# Designing a minibinder against FliW

How does a small helical protein hold on to a surface that is both oily and charged? On FliW, a bacterial flagellar assembly factor, the site in question combines hydrophobic strands with loops bearing aromatic rings, aspartates and an arginine. A binder has to cover the nonpolar parts without stranding polar groups away from water.

The target sequence: MKIQTDYYGEVEYDQEDLVTISGGFFGFSDLTYYLPICLSEDEGSLLLMQSTEQPDIAFVVINPAFLSPDYSPILSQEELACLDVSDSGELSYYALCVIRNNYLENTVNMKCPLAINPKTRKGKQVILENPDYGYRHKISSFPGMLEPPNTDDRSDGYADTAEKKE

The starting minibinder, 77 residues long: GIFQEFLQFKKKQYRELIERRKEIERMSRKELEELLKAVRYAIRRVEIYVGDDDPELQEIYKELKELRDEVKKRLGQ

All structures here are computer models, and every effect on binding is predicted from them rather than measured. The binder meets FliW mainly through its first two helices and the loop after the second. Each variant is built on the best design so far, the baseline, and compared with it.

## I2P

Predicted affinity is essentially unchanged, so the baseline stays. The binder's Ile2, at the start of helix 1, rests against the target's Leu39, and proline does the same. Proline usually disrupts helices, but a first turn can accommodate it because the backbone NH it lacks is not needed there.

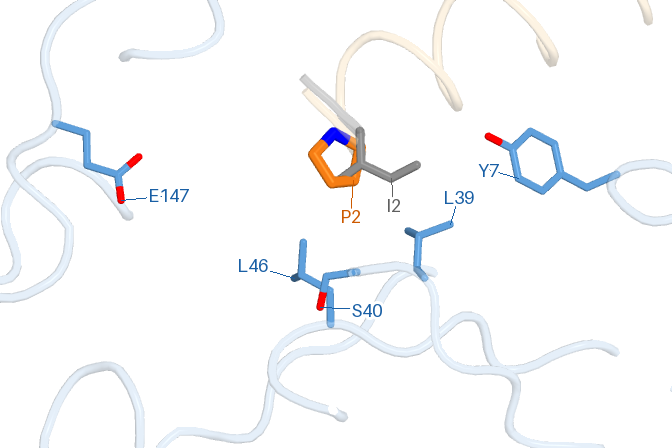
I2P beside the target's Tyr7, Leu39 and Leu46, with the old side chain gray, the new one orange and target residues blue. Here and below, any dashes link polar atoms that lie close in one sampled model; the text goes by what most predictions agree on, which may be fewer bonds.

## E5F, R44F and D52S

The modelled interface deteriorates sharply, and the variant is dropped. With no reliable bound structure, only the old contacts can guide us. On helix 2, the binder's Arg44 hydrogen-bonds to the backbone of FliW's Gly27, lies against Phe28 and forms a salt bridge with Asp30. The binder's Asp52 pairs with the target's Arg100, while Glu5 sits near a like charge, the target's Asp153. Losing the salt bridges could outweigh any relief from repulsion, but the mutations cannot be separated.

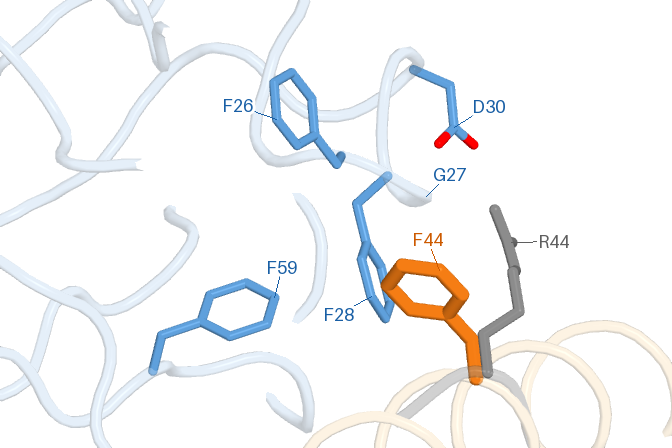
R44F laid onto the baseline's pose, near the target's Gly27, Phe28 and Asp30.

## F9M and R44A

This pair is predicted to be very harmful, yields no trustworthy binding arrangement and is discarded. The binder's Phe9 normally covers the target's Asp6 and Tyr7, and alanine cannot supply Arg44's charge or hydrogen bonding. Two heavy losses now involve replacing Arg44, which makes it a suspect, though neither tests it alone.

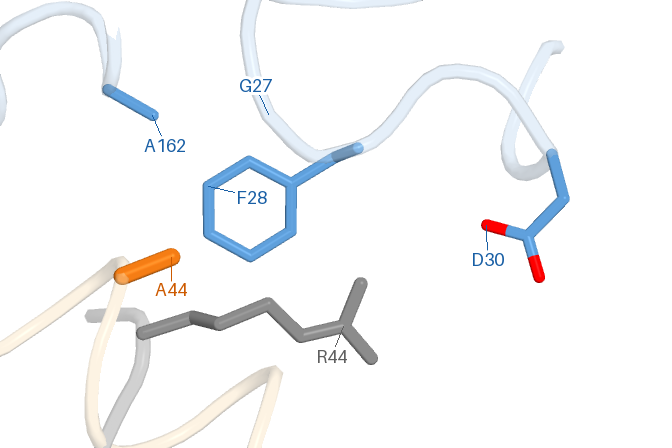
R44A with the target's Gly27, Phe28 and Asp30.

## L7Y

The modelled interaction gets stronger, and L7Y enters the baseline. Like the leucine before it, this helix 1 tyrosine lies against FliW's Ile99, Arg100 and Asn101. A broad ring plausibly covers that partly polar loop better. The binder's Gly51 and Asp52 also gain hydrogen bonds to the loop, although its Gln13 loses one to the target's Asp6 and its Arg45 slips off the target's Phe59.

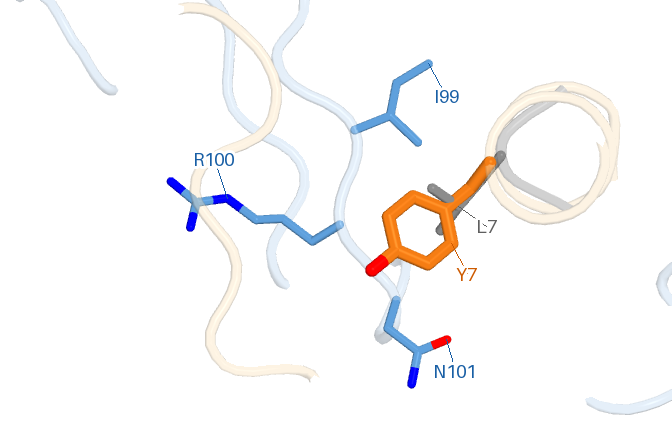
L7Y against the target's Ile99, Arg100 and Asn101.

## K10Y, Q13L and V50L

Together these are predicted to be harmless but no help, and none is kept. The binder's Lys10 gives up a salt bridge to FliW's Asp6 and a hydrogen bond to the Asp56 backbone, leaving a tyrosine that only grazes the surface. Both new leucines are as peripheral as the residues they replace. Gains elsewhere, including a backbone hydrogen bond from the binder's Tyr49 to the target's Ile99, may offset the loss.

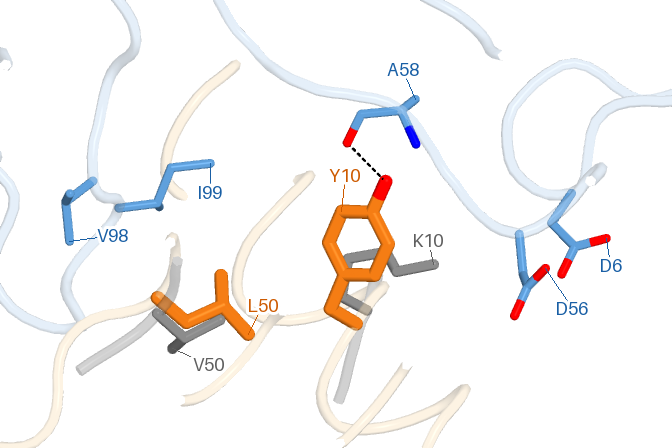
K10Y and V50L near the target's Asp6, Asp56, Val98 and Ile99.

## R45M

Predicted affinity is much higher, making this the new baseline. The binder's Arg45, on helix 2, hydrogen-bonds to the backbone of FliW's Ala58. Methionine trades that bond for nonpolar contact with the target's Phe28, Ile57 and Phe59. The likely explanation is that a charge is costly to bury among such residues, whereas a flexible, oily side chain can mould itself to them. The binder's Tyr49 and Gly51 also gain backbone hydrogen bonds with the target's Ile99.

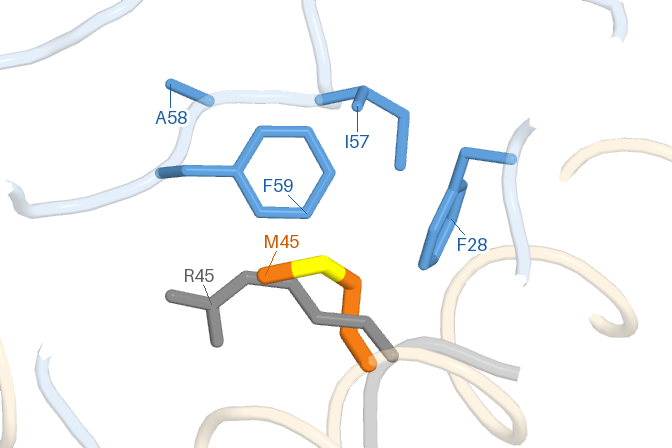
R45M among the target's Phe28, Ile57, Ala58 and Phe59.

## F6D

The modelled interaction gets far weaker, with no dependable placement for the binder, so phenylalanine stays. Phe6 projects from helix 1 into a patch formed by the target's Tyr7, Leu48, Val60 and Ile99. Aspartate probably costs twice over, removing the ring that covers the patch and introducing a charge with nothing to balance it.

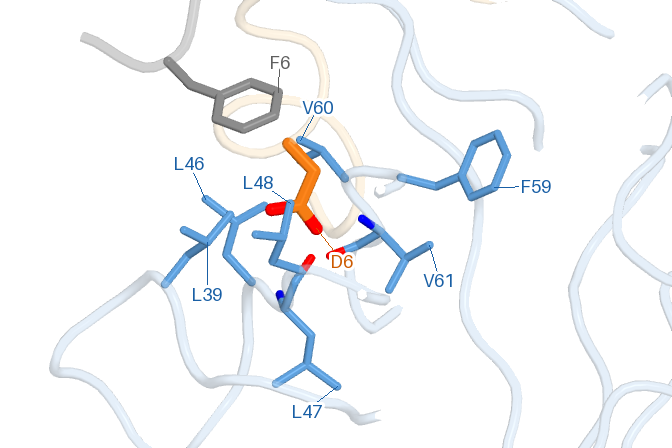
F6D laid onto the baseline's pose, near the target's Leu39, Leu46, Leu48 and Val60.

## Y7F and V50I

The modelled interface holds level, and the baseline is retained. Phenylalanine at binder position 7 keeps tyrosine's contacts with FliW's Ile99, Arg100 and Asn101, suggesting that the ring matters more than the hydroxyl. In the loop after helix 2, Ile50 settles against the target's Ile99, which valine only brushes, but the pair brings no net benefit.

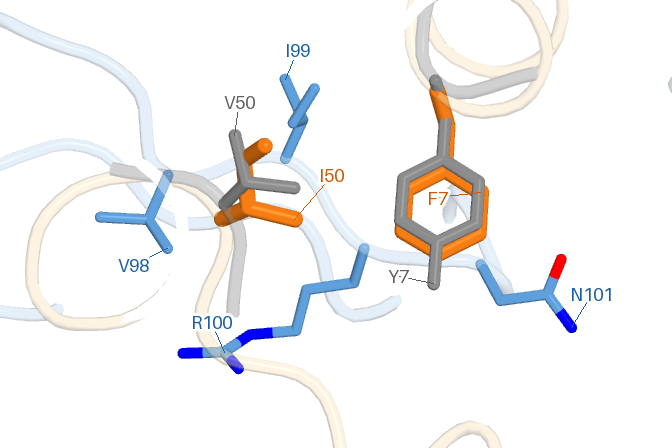
Y7F and V50I beside the target's Val98, Ile99, Arg100 and Asn101.

## A38R and D54S

The modelled interface improves, and both mutations are carried forward. On helix 2, the binder's Ala38 scarcely reaches FliW's Asp56, whereas arginine lies along it and forms salt bridges with both Asp56 and Asp6. In the binder's loop, Asp54 touches the target's Asn101, but serine has no consistent partner. The salt bridges make an appealing explanation, yet this variant cannot show which mutation is responsible.

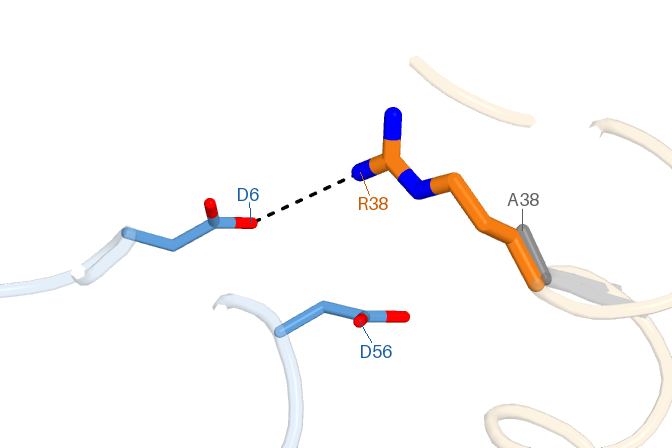
A38R with the target's Asp6 and Asp56.

## K37R

Predicted affinity stays about the same, and lysine is kept. The binder's Lys37, on helix 2, leans on the target's Gln54, and arginine hydrogen-bonds to it instead. Such a bond may be worth little when water can satisfy both partners equally well.

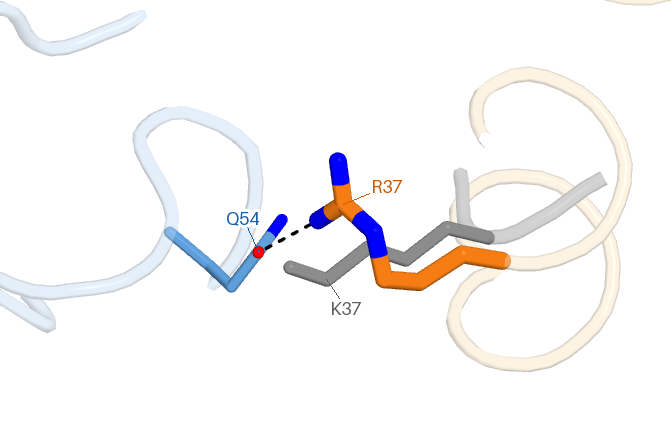
K37R next to the target's Gln54.

## Q8V

This mutation is predicted to be severely harmful and is rejected. The binder's Gln8 makes only glancing contact with FliW's Asn101, and the variant has no credible bound structure, so the contacts do not explain the loss. One possibility is that valine, branched close to the backbone and a poor helix former, unsettles helix 1.

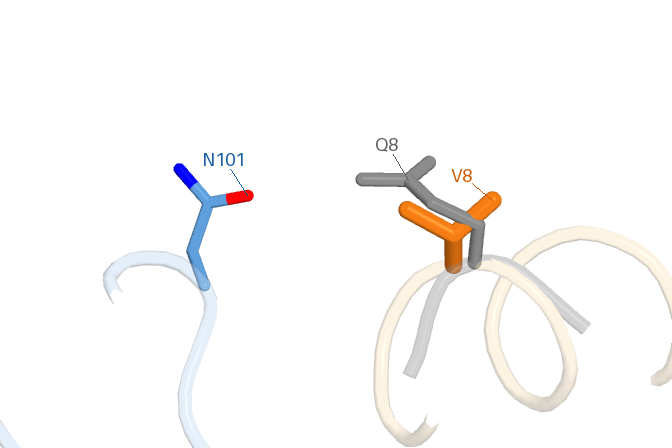
Q8V laid onto the baseline's pose, near the target's Asn101.

## F9L

The modelled interaction is about as strong as before, so the baseline stands. Leucine at binder position 9 keeps phenylalanine's contact with the target's Tyr7 but lets go of Asp6. The binder's Glu5 gains a hydrogen bond to that tyrosine, while its Arg38 loses the salt bridge to Asp6. A ring seems optional here, which adds to the suspicion that R44A drove the loss seen alongside F9M.

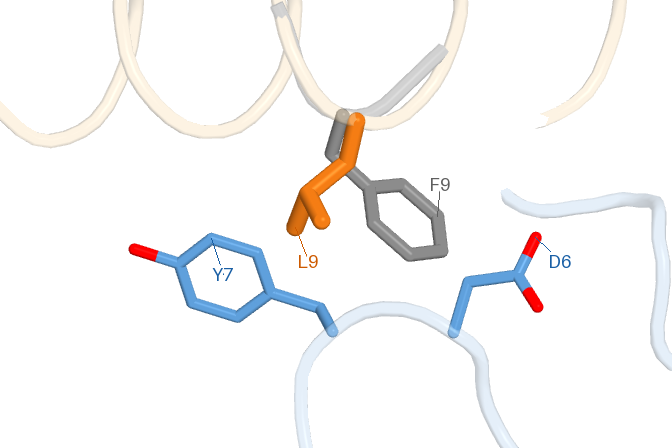
F9L beside the target's Asp6 and Tyr7.

## Y41F

Removing this hydroxyl is predicted to be harmless, with no gain to carry forward. On helix 2, the binder's Tyr41 spreads across FliW's Phe28, Asp30, Leu31, Gln54 and Ile57, and hydrogen-bonds to Asp30. Phenylalanine loses the bond but preserves the packing, which is probably the main contribution.

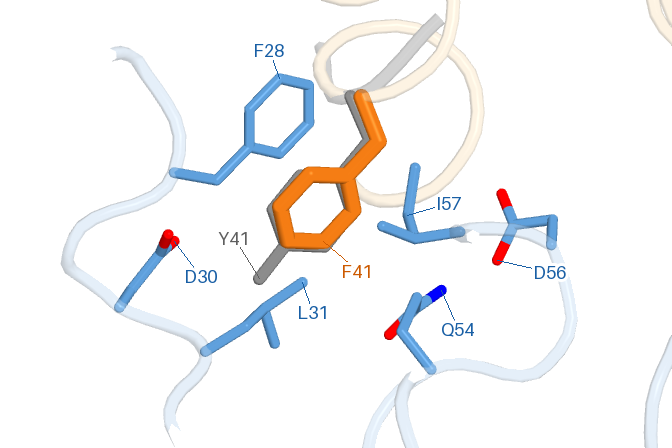
Y41F among the target's Phe28, Asp30, Leu31, Gln54 and Ile57.

## Y49W

Predicted affinity is lower, and tyrosine remains. At the end of helix 2, the binder's Tyr49 nestles against the target's Phe28, Phe59 and Leu96 and hydrogen-bonds to the Phe26 backbone. Tryptophan keeps Phe59, Leu96 and the backbone bond with Ile99, and adds Cys97, but loses Phe28 and the bond to Phe26. The bulkier ring apparently fits less well and cannot stand in for the hydroxyl.

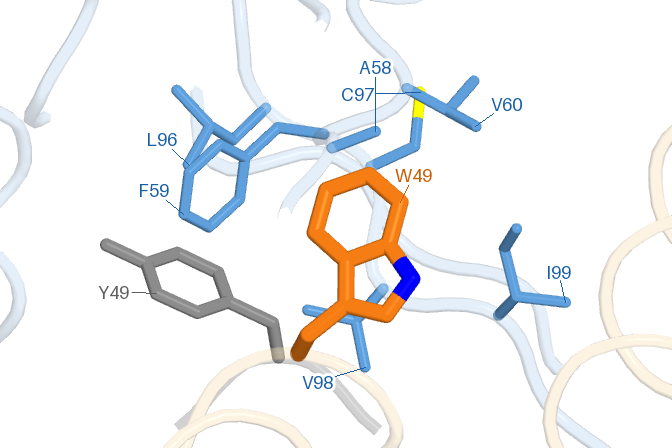
Y49W near the target's Phe59, Leu96, Cys97 and Ile99.

## R38A

Returning to alanine leaves predicted affinity much as it is, and the baseline keeps Arg38. The salt bridges to FliW's Asp6 and Asp56 disappear, leaving only faint contact with Asp56. They therefore seem to add little, and since this variant still carries D54S, the serine becomes the likelier source of the earlier gain. Its contacts do not show why.

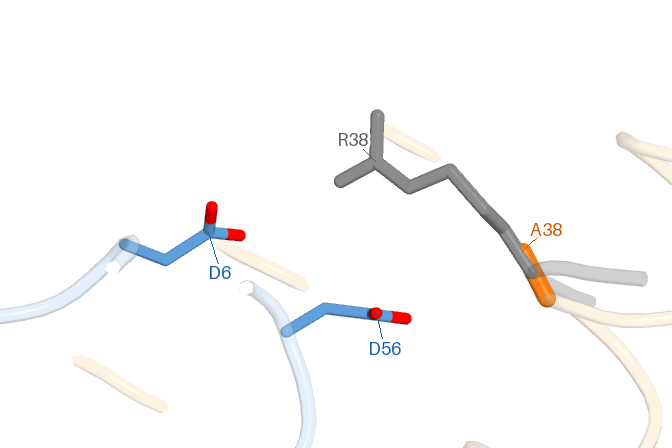
R38A with the target's Asp6 and Asp56.

## F6H, Y7Q and G51W

The modelled interface deteriorates, and all three are set aside. Histidine at binder position 6 keeps FliW's Val60 but loses its Tyr7 and Leu48. Glutamine at position 7 touches the target's Ile99 and hydrogen-bonds to its backbone, but no longer covers Arg100 or Asn101. Trp51 hardly meets the target's Arg100, to which Gly51 makes a backbone hydrogen bond, and the binder's Tyr49 loses its backbone bond with Ile99. Reduced aromatic packing is a plausible cause, though no single mutation can be blamed.

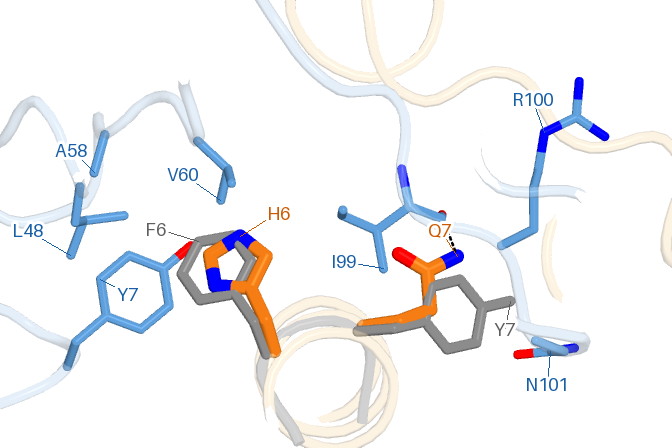
F6H and Y7Q near the target's Tyr7, Leu48, Val60, Ile99, Arg100 and Asn101.

## I2P, V50I and L57M

The modelled interaction gets stronger, and all three join the baseline. The binder's Pro2 now touches FliW's Leu46 as well as Leu39, and Ile50 sits against Ile99 more fully than valine does. Met57, in helix 3, has no lasting target contact, just like the leucine it replaces. The binder's Asp53 also picks up Arg100 and the Asn101 backbone on the target. Earlier variants containing I2P or V50I showed no gain, so the credit belongs to the combination.

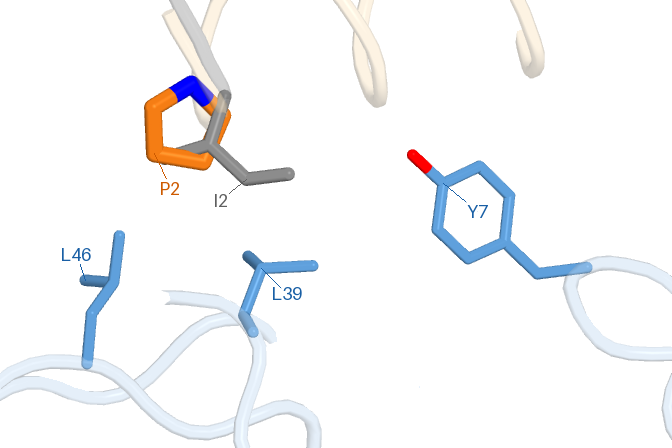
I2P beside the target's Tyr7, Leu39 and Leu46.

## K37R and R38N

This pair is predicted to be neutral and is not adopted. Binder position 37 only skims FliW's Gln54 with either side chain. Asn38 exchanges arginine's salt bridges to the target's Asp6 and Asp56 for a hydrogen bond to Gln54, again suggesting that those bridges are dispensable.

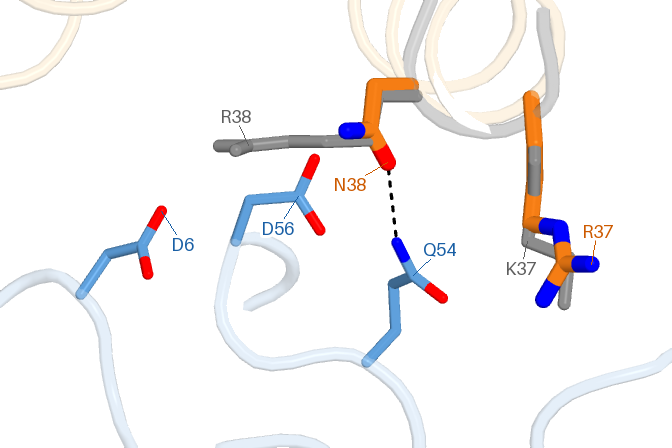
R38N and K37R near the target's Asp6, Gln54 and Asp56.

## What FliW wants from a binder

The best design overall carries I2P, L7Y, A38R, R45M, V50I, D54S and L57M. Its interface is modelled with confidence, and its predicted affinity is far higher than that of the starting design.

The final sequence: GPFQEFYQFKKKQYRELIERRKEIERMSRKELEELLKRVRYAIRMVEIYIGDDSPEMQEIYKELKELRDEVKKRLGQ

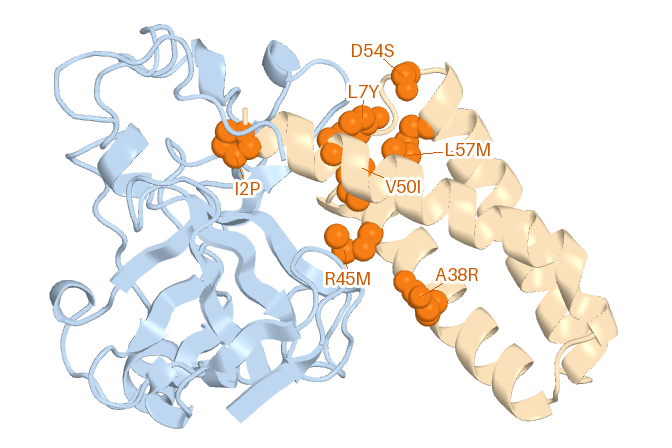
The final complex, with FliW pale blue, the binder pale orange and side chains that differ from the start as orange spheres.

The predictions favor a hydrophobic center. On helix 1, that means Phe6 against the target's Leu48 and Val60, beside the untested Phe3, and an aromatic ring at position 7 over the target's loop from Ile99 to Asn101. On helix 2, they favor methionine over arginine at 45, facing FliW's Phe28, Ile57 and Phe59. Position 41 accepts tyrosine or phenylalanine, while 49 prefers tyrosine, with its bond to the target's Phe26 backbone, to tryptophan.

Around that center, the models support keeping the binder's Arg44 and Gln8 and using serine at 54, though the evidence for 44 and 54 is indirect. Pro2, Ile50 and Met57 are favored as a set. Binder positions 9, 37 and 38 tolerate the conservative or small replacements tried, and extra polar contacts at 37 and 38 earn little. The changes to avoid are valine at 8, a bulkier ring at 49 and, above all, a charge at 6 or 45, where the binder faces FliW's oily surface.